A methionine in a surface loop marks the site addressed here on a NUDIX hydrolase from Liquorilactobacillus mali. The binder is a 70-residue miniprotein. All structures and binding effects are computed, not measured, and may be mistaken.

Target: MNNLKIQKVKKKISVTYSGTSTILSVENQRKITSNWNSINRKKRYFNGDIYTVNRICSTQNEIIFSVNKTDYAHYLYSNSHNLQEEDCKIIFTSVVLLTNDNKIILGKMGTSTSSPGRIQCIGGNIDANDLEENKFNLRNSICREINEEIGISVPKNKLTPAYLKTDSYMKYTAIIFWINLDKSWTDIKNLFQRHTNALSNMNRLPELQNLLPVNLNEESISDFCKENKNHLVDYLPPLLNTIVLDKKNT

Starting binder: MKRKYEIDSSAESPEARELAAKLAKLADEDPAEIFSIFLDLDAESYVERGVRVFVFTFDDGSELTLRLEL

Modelled complex:
């Protein structure tokens, strides 16, 4: 049984590349390759670099995730199958966007994505483009995802790590940032509409089909989670509940 | 269907004994809580020969090691 936990970040978080590629057993490599060839005949995926957690070091002041290089084929197979110790262990980044009129902004995934209709925070997998020597620039990654998915630019120095999502197998770890926007929901909605119009003019589909605002209070979050129960990414209800509790204690 | 684990400790403090007892209980009941505890402490974790290893370090330099089959 895979349980997840949300915890408040009390330490600096770094993600570092070891310089090493993952070595998989011959049997598992065969399974991954077979699955990849099957999928790739129908959809022409690019087999890009993916980073998988190898070692985690937690000190008084810092948590360091050390990652090895693997590939998208390994990630896809591991996402649907259990490879046990050879699972692809993913770090992704997410951000809680709070408007100046007290609404959390969530995204509903578009039809061109792997999880159409799923509701989640803005974010994505860590990316080779964010690698600066041997350390990933997580704030750059978050800023890029916000710009690409919503069409706004945010100051990097306003992004703070706030929550960490883990699970029983450490297979999916989320580093969840926070930012207070100086814009209202109406402002964000209008900027997103311009973003989607611009993409349409370039014959591109947006990654998000729409944005969903949720008032940051206990009742609104409870109602939102109930109404959307079957569409929420697994971390979202416990994350939103943790945020409500944190707000009460401040 | 009890999860297999092993705890090995050089630490003898009440703090270390309390942690060892807690980890032993959680290894079977809620392994996700072990990761949450780990990230709040002075520790490291990695996979070695198919086993998830946690090494906790205390202020006096002693260590507690949990090996957990997941």
């Amino acid at each position: 049984m895979n349980n997840l936990k949300i915890q408040k970040v009390k330490k600096k978080i770094s993600v570092t590349y070891s310089g090493t590629s993952t070595i998989l057993s011959v049997e598992n490599q065969r399974k991954i390759t077979s699955n990849w060839n099957s999928i790739n005949r129908k959809k022409r995926y690019f087999n890009g670099d993916i980073y998988t957690v190898n070692r985690i070091c937690s000190t008084q002041n810092e948590i360091i995730f050390s990652v090895n290089k693997t590939d998208y084929a390994h990630y896809l197979y591991s996402n649907s199958h259990n490879l046990q110790e050879e699972d692809c262990k993913i770090i992704f980044t997410s951000v809680v966007l709070l408007t100046n009129d007290n609404k959390i902004i969530l995204g509903k995934m578009g039809t061109s994505t792997s999880s159409p209709g799923r509701i989640q925070c803005i974010g994505g997998n860590i990316d080779a483009n964010d690698l600066e020597e041997n350390k990933f620039n997580l704030r750059n990654s978050i800023c890029r995802e916000i710009n690409e998915e919503i069409g706004i630019s945010v100051p990097k120095n306003k992004l703070t790590p706030a929550y960490l999502k883990t699970d029983s197998y450490m297979k999916y770890t989320a580093i969840i940032f926070w930012i207070n926007l100086d814009k209202s929901w109406t402002d964000i909605k209008n900027l997103f509409q311009r973003h989607t119009n611009a993409l349409s003019n370039m014959n591109r589909l947006p990654e998000l089909q729409n944005l969903l605002p949720v008032n940051l209070n206990e009742e609104s979050i409870s109602d939102f989670c109930k109404e959307n129960k079957n569409h929420l990414v697994d971390y979202l209800p416990p994350l939103l509940n943790t945020i409500v509790l944190d707000k009460k204690n401040t | 269907m009890k999860r297999k684990y092993e705890i090995d400790s050089s630490a003898e403090s009440p703090e270390a004994r309390e942690l060892a007892a807690k980890l032993a209980k959680l290894a079977d009941e809620d392994p996700a809580e072990i990761f949450s505890i780990f990230l709040d402490l002075d520790a490291e974790s990695y996979v070695e020969r198919g086993v998830r290893v946690f090494v906790f370090t205390f202020d006096d330099g002693s260590e507690l090691t949990l090996r957990l089959e997941l």

The binder's second helix lies against the target's Lys5, Gln7, Ile63 and the loop bearing Met170, while its second strand pairs with the target's Ile56 and Ser58. Each mutant is made from, and compared with, the best design so far.

## Mutant 1

F35L+F38Y is predicted to be a large loss for binding. On the binder's helix, Leu35 still touches the target's Ser168 and Met170, while Tyr38 keeps Ile56 but leaves Ser58. The smaller leucine or the added hydroxyl may fit less well.

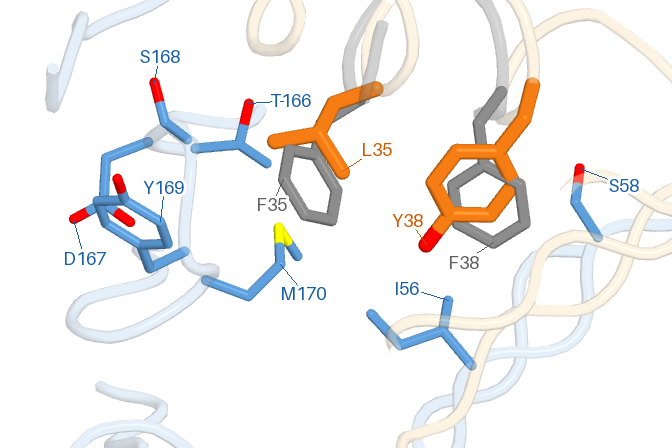
F35L+F38Y near the target's Ile56, Ser58 and Met170, with old side chains gray, new ones orange and target residues blue. Only one of the repeated predictions is pictured each time, with dashes for its possible hydrogen bonds; a bond that most other predictions lack is treated as absent in the text.

## Mutant 2

With F38W+L39F included, the binder is expected to fall far short of the starting design. Both larger rings find new target partners: Cys57 for Trp38, Leu164 and Thr166 for Phe39. However, the binder's Phe35 leaves the target's Ser168, and its Leu41 loses a hydrogen bond to Lys11, suggesting that the combined bulk shifts the helix.

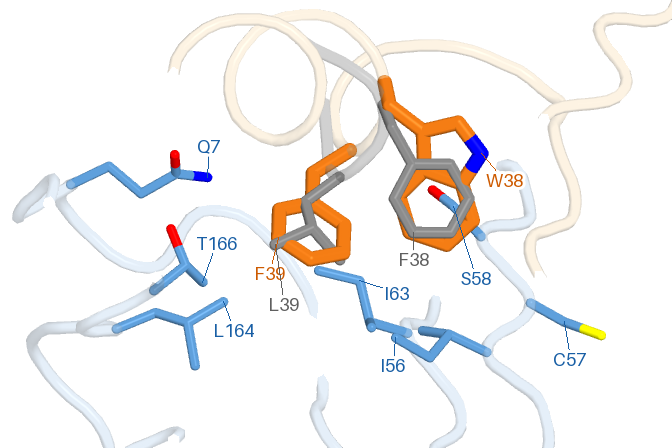
F38W+L39F beside the target's Ile56, Cys57, Ile63 and Leu164.

## Mutant 3

Applied to this binder, R3L+F38L+A43E is predicted to be highly detrimental. No reliable complex emerges, so the cause is uncertain. The mutations remove the ring lying on the target's Ile56 and put a charge on the strand residue paired with its Ser58.

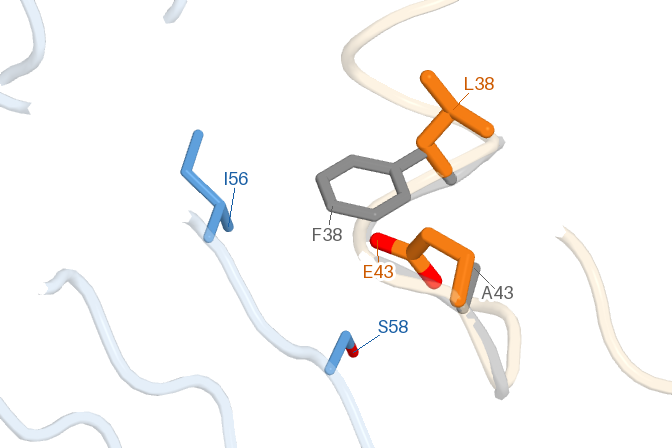
F38L and A43E by the target's Ile56 and Ser58.

## Mutant 4

Carrying F35H+S36A, the binder is expected to attach more firmly. His35 preserves the packing on the target's Ser168 and Met170 and adds a hydrogen bond to the Ser168 backbone, which a phenyl ring cannot make. Ala36 gives up a hydrogen bond to the target's Gln7 but packs on Lys5. The binder's Arg3 and Arg52 also engage the Met170 loop. Both mutations are carried forward, their separate shares unknown.

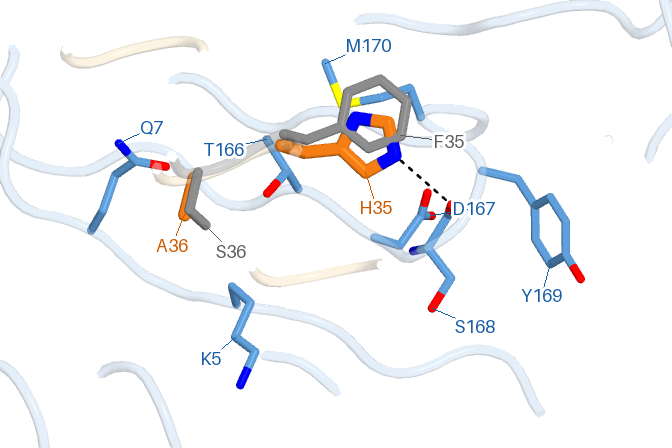
F35H+S36A with the target's Lys5, Gln7, Ser168 and Met170.

## Mutant 5

In the E33V+A43R+E44K mutant, the modelled bond with the target is far weaker, and no dependable pose is found. The replaced glutamates formed salt bridges with the target's Lys5 and Arg55. Positive charges on the binder's strand may be repelled by that arginine.

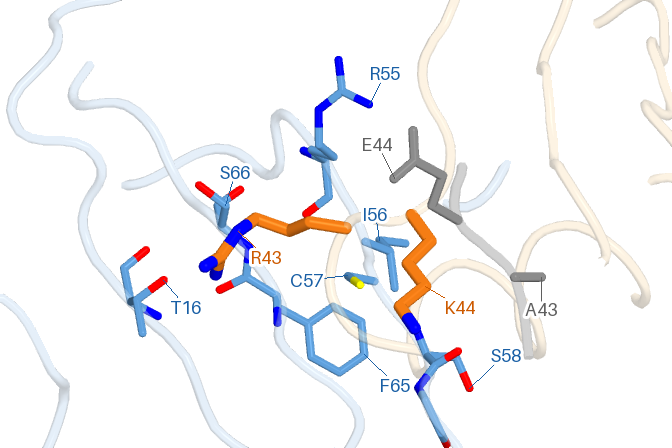
A43R and E44K, laid onto the earlier design's pose, near the target's Arg55 and Ser58.

## Mutant 6

The affinity of E33Y+L41I+L70S is estimated to be much lower. Tyr33 loses the salt bridge to the target's Lys5, Ile41 the backbone hydrogen bond to Lys11, and the terminal Ser70 most of the packing on Gln84 and Glu85. The binder's His35 and Arg3 also release the target's Ser168 backbone, so no single cause stands out.

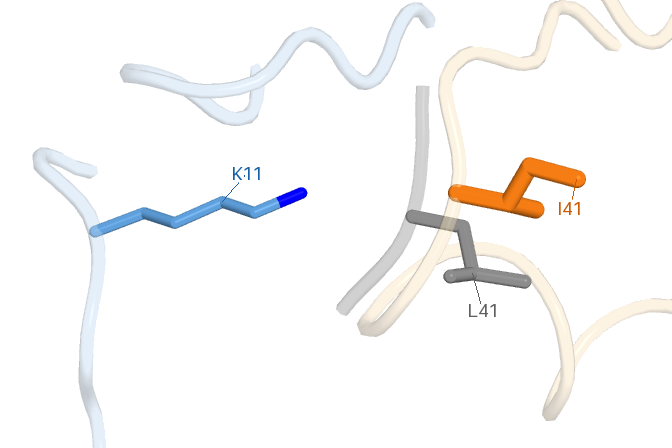
L41I next to the target's Lys11.

## Mutant 7

L41N+S45T+R52Q comes out as a predicted loss for binding. Asn41 drops the bond to the target's Lys11, while Thr45 keeps its strand pairing and adds packing on Ile56. Gln52 trades packing on the target's Met170 for a hydrogen bond to Lys89, possibly a poor exchange.

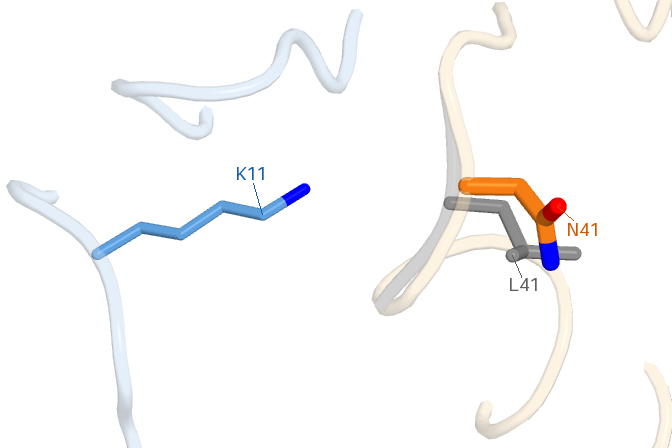
L41N alongside the target's Lys11.

## Mutant 8

As long as A32T+H35K+G50N is present, the binder is expected to underperform badly. Lys35 reproduces the histidine's main contacts, but Thr32 turns from the target's Asn3 and Lys5 to Ser168, and Asn50 loses the loop glycine's backbone bond to Glu85. The binder's Arg3 and Arg52 also leave the Met170 loop.

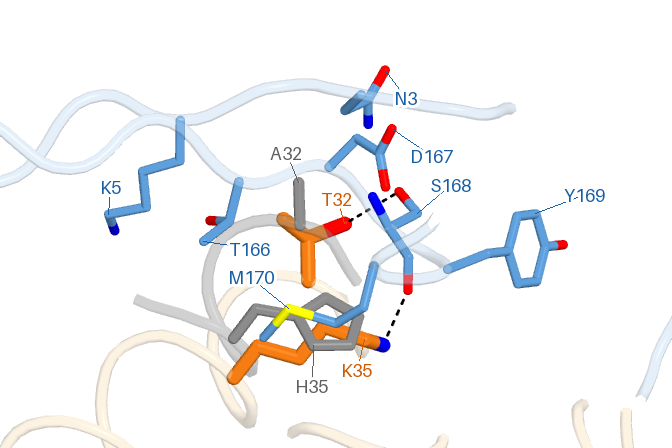
A32T and H35K among the target's Asn3, Lys5, Ser168 and Met170.

## Mutant 9

R3K+L41F+E48N is predicted to be neutral for binding and is not retained. Lys3 abandons the target's Ser168 and Tyr169, Phe41 keeps the backbone bond to Ser58 but not to Lys11, and Asn48 replaces a residue that only grazed Glu85. These lost contacts appear dispensable.

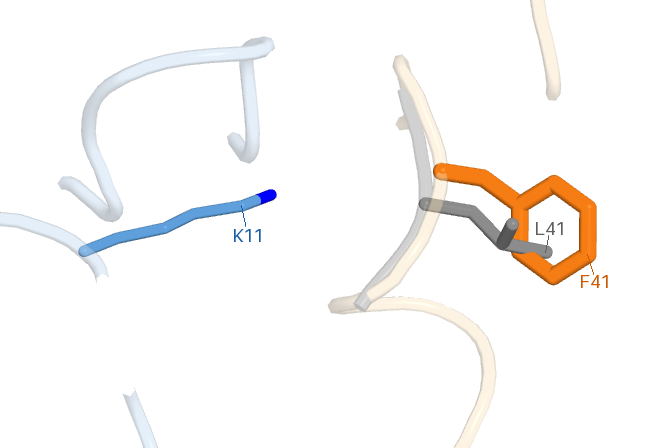
L41F near the target's Lys11.

## Mutant 10

Carrying A43V+E44D, the binder is modelled to attach far less firmly. Val43 still pairs with the target's Ser58, and the shorter Asp44 still reaches Arg55, though no longer Cys57. So small a change in contacts leaves the size of the loss unexplained.

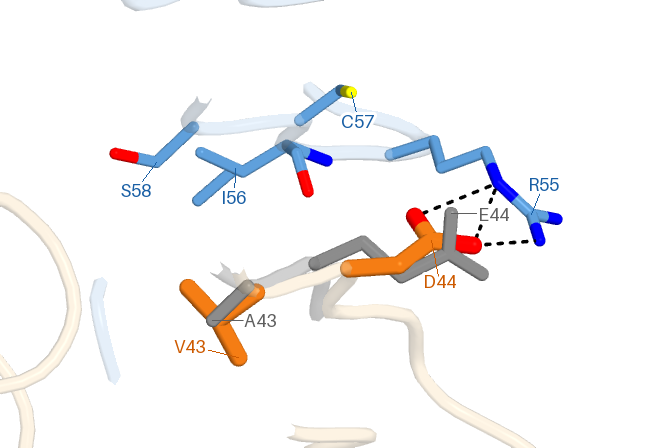
A43V+E44D along the target's strand from Arg55 to Ser58.

## Mutant 11

With K22A+H35F+A43T, the computed bond with the target is much weaker. Position 22, on the binder's first helix, has no lasting contact either way, and Thr43 keeps its strand pairing. Phe35 retains the target's Met170 but loses Ser168, consistent with that loop preferring a hydrogen-bond donor.

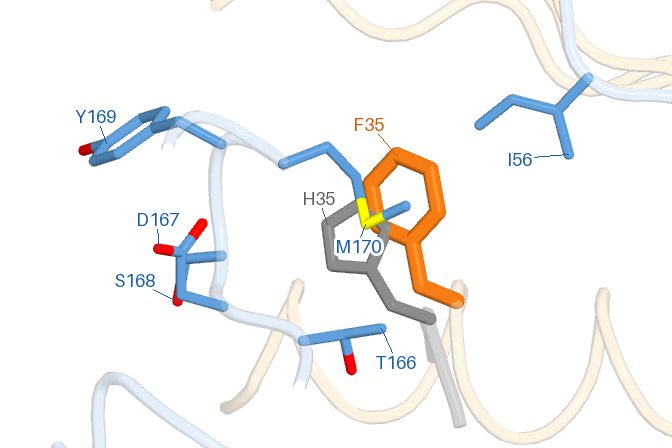
H35F against the target's Ser168 and Met170.

## Mutant 12

The estimated affinity of A32E+F38K+A43T is far lower. Glu32 moves from the target's Asn3 and Lys5 to Ser168, and the binder's Asp30 loses its salt bridge to Lys5. Lys38 only brushes the target's Ile56, a nonpolar partner ill suited to a charge. Thr43 again stays paired.

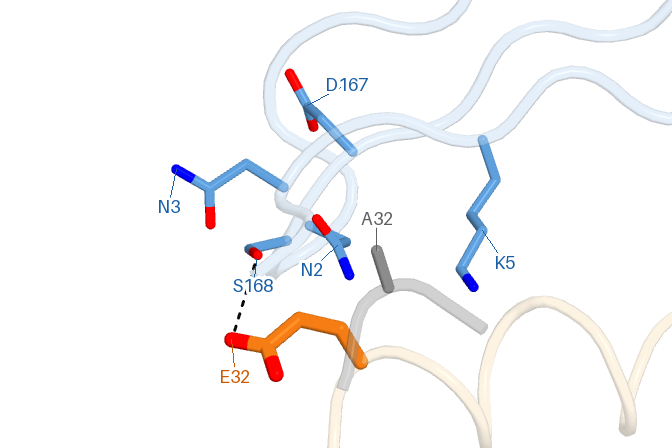
A32E near the target's Asn3, Lys5 and Ser168.

## Mutant 13

L39A+G50H amounts to a heavy predicted loss for binding. Ala39 keeps its backbone hydrogen bonds but no longer reaches the target's Ile63, probably leaving a hydrophobic hollow unfilled. His50 forfeits the backbone bond to the target's Glu85.

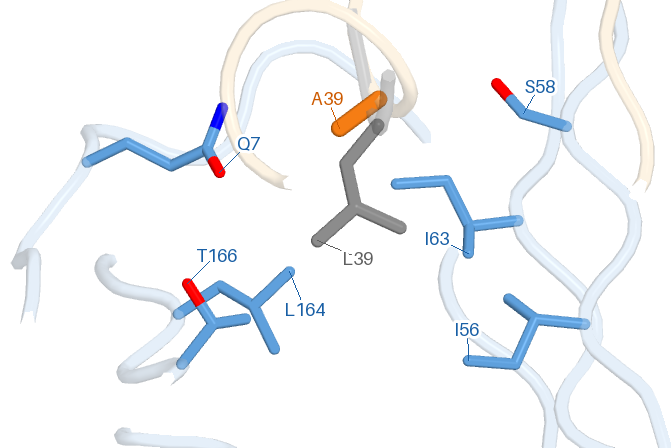
L39A facing the target's Ile63, Leu164 and Thr166.

## Mutant 14

With D40N+R52I+L70A included, the binder is expected to trail the best design so far by a wide margin. Uncharged Asn40 still bonds to the target's Gln7 but loses the salt bridge to Lys10. Ile52 leaves the target's Met170, and Ala70 leaves Gln84 and Glu85, thinning several edges of the interface at once.

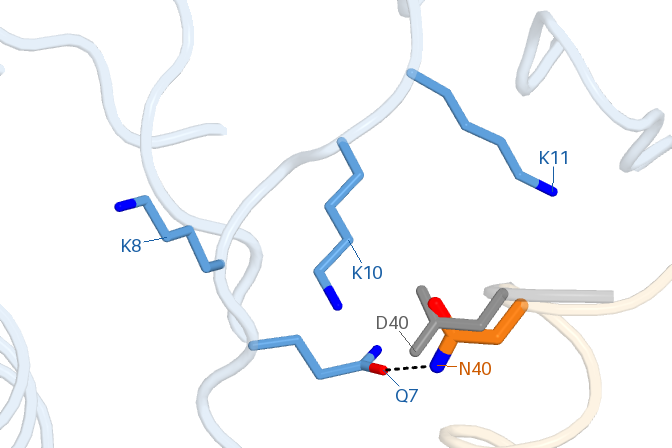
D40N beside the target's Gln7 and Lys10.

## Mutant 15

Applied here, A36Q+F38I+E44R is predicted to be severely detrimental, with no trustworthy pose to inspect. Plausible causes are crowding at the target's Lys5, loss of the ring on Ile56, and an arginine facing Arg55.

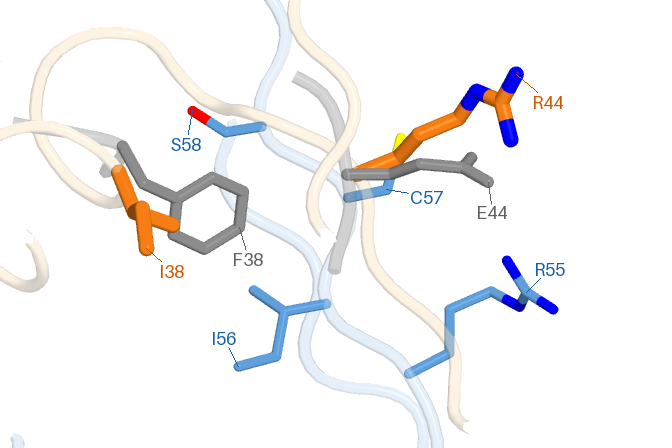
F38I and E44R, laid onto the earlier design's pose, by the target's Arg55 and Ile56.

## Mutant 16

Carrying L39F+L41S+D42E, the binder is predicted to hold the target more firmly. Leu39 packed on the target's Ile63, whereas Phe39 also reaches Gln7, Phe65, Leu164, Thr166 and Met170, apparently filling a largely hydrophobic pocket. In the binder's adjoining loop, Ser41 preserves the backbone bonds and the longer Glu42 packs on the target's Gln60. All three mutations are carried forward. None is isolated, and L39F fared poorly alongside F38W, so its context probably matters.

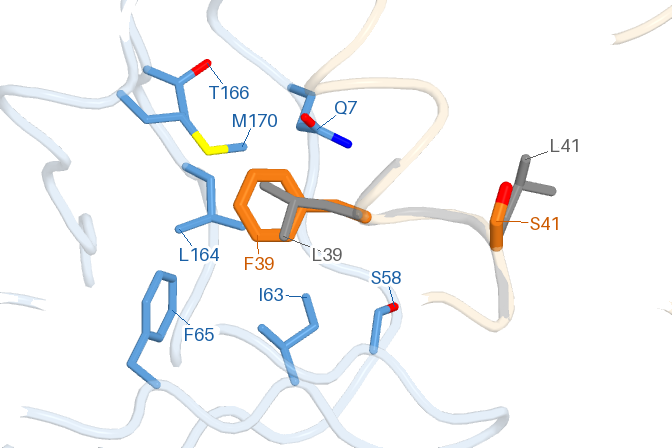
L39F and L41S with the target's Ser58, Ile63, Phe65 and Leu164.

## Mutant 17

In the F39W+A43T mutant, the modelled association is far weaker. Trp39 keeps the pocket contacts and adds the target's Ile56, and Thr43 stays paired, although the binder's Glu42 leaves Gln60. The contacts explain little: the indole may be too large, or the branched threonine may fit badly.

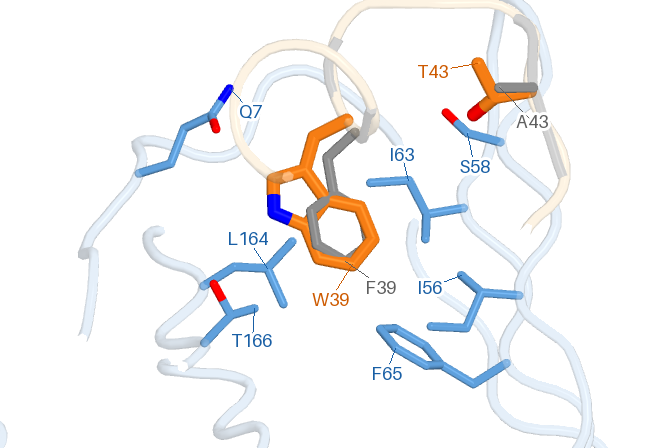
F39W+A43T near the target's Ile56, Ser58, Ile63 and Phe65.

## Mutant 18

The affinity of E33R+D40E is estimated to be close to that of the best design so far, and the pair is not retained. Arg33 loses the salt bridge to the target's Lys5, which therefore seems inessential. Position 40, on the same helix, only skims the target with either acid.

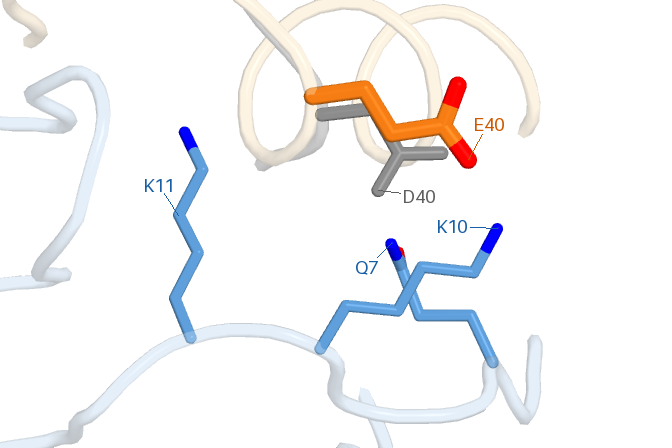
D40E near the target's Gln7, Lys10 and Lys11.

## What the target favors

The best design overall is mutant 16, which carries F35H+S36A+L39F+L41S+D42E and is predicted to bind better than the start.

Final binder: MKRKYEIDSSAESPEARELAAKLAKLADEDPAEIHAIFFDSEAESYVERGVRVFVFTFDDGSELTLRLEL

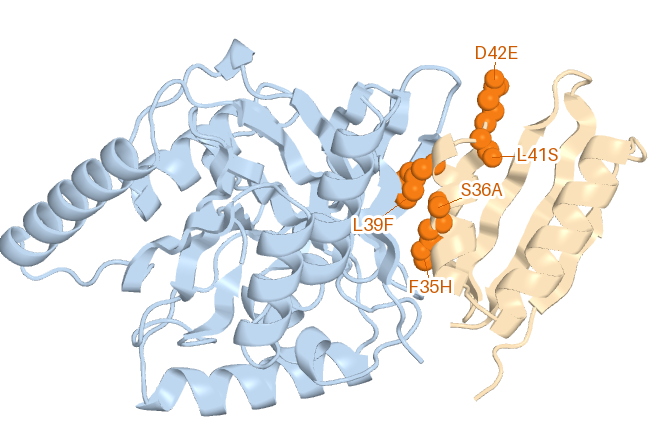
The final complex, with the target pale blue, the binder pale orange and side chains that differ from the start as orange spheres.

The predictions favor an interface carried by the binder's second helix and second strand, although every inference rests on combined mutations. On the helix, they favor phenylalanine at 39 for the target's Ile63 and Phe65 pocket, phenylalanine at 38 over Ile56, histidine at 35 to pack on Met170 and bond to the neighboring backbone, and small residues at 32 and 36. On the strand, they favor alanine at 43 opposite the target's Ser58 and glutamate at 44 facing Arg55. The binder's Gly50, Arg52 and Leu70 appear worth keeping, while positions 3, 33 and 41 tolerate some change.

Every mutant that replaces the binder's Phe38, Ala43 or Glu44 is predicted to bind far more weakly. The predictions also argue against alanine or tryptophan at 39 and against positive charge near the target's Arg55.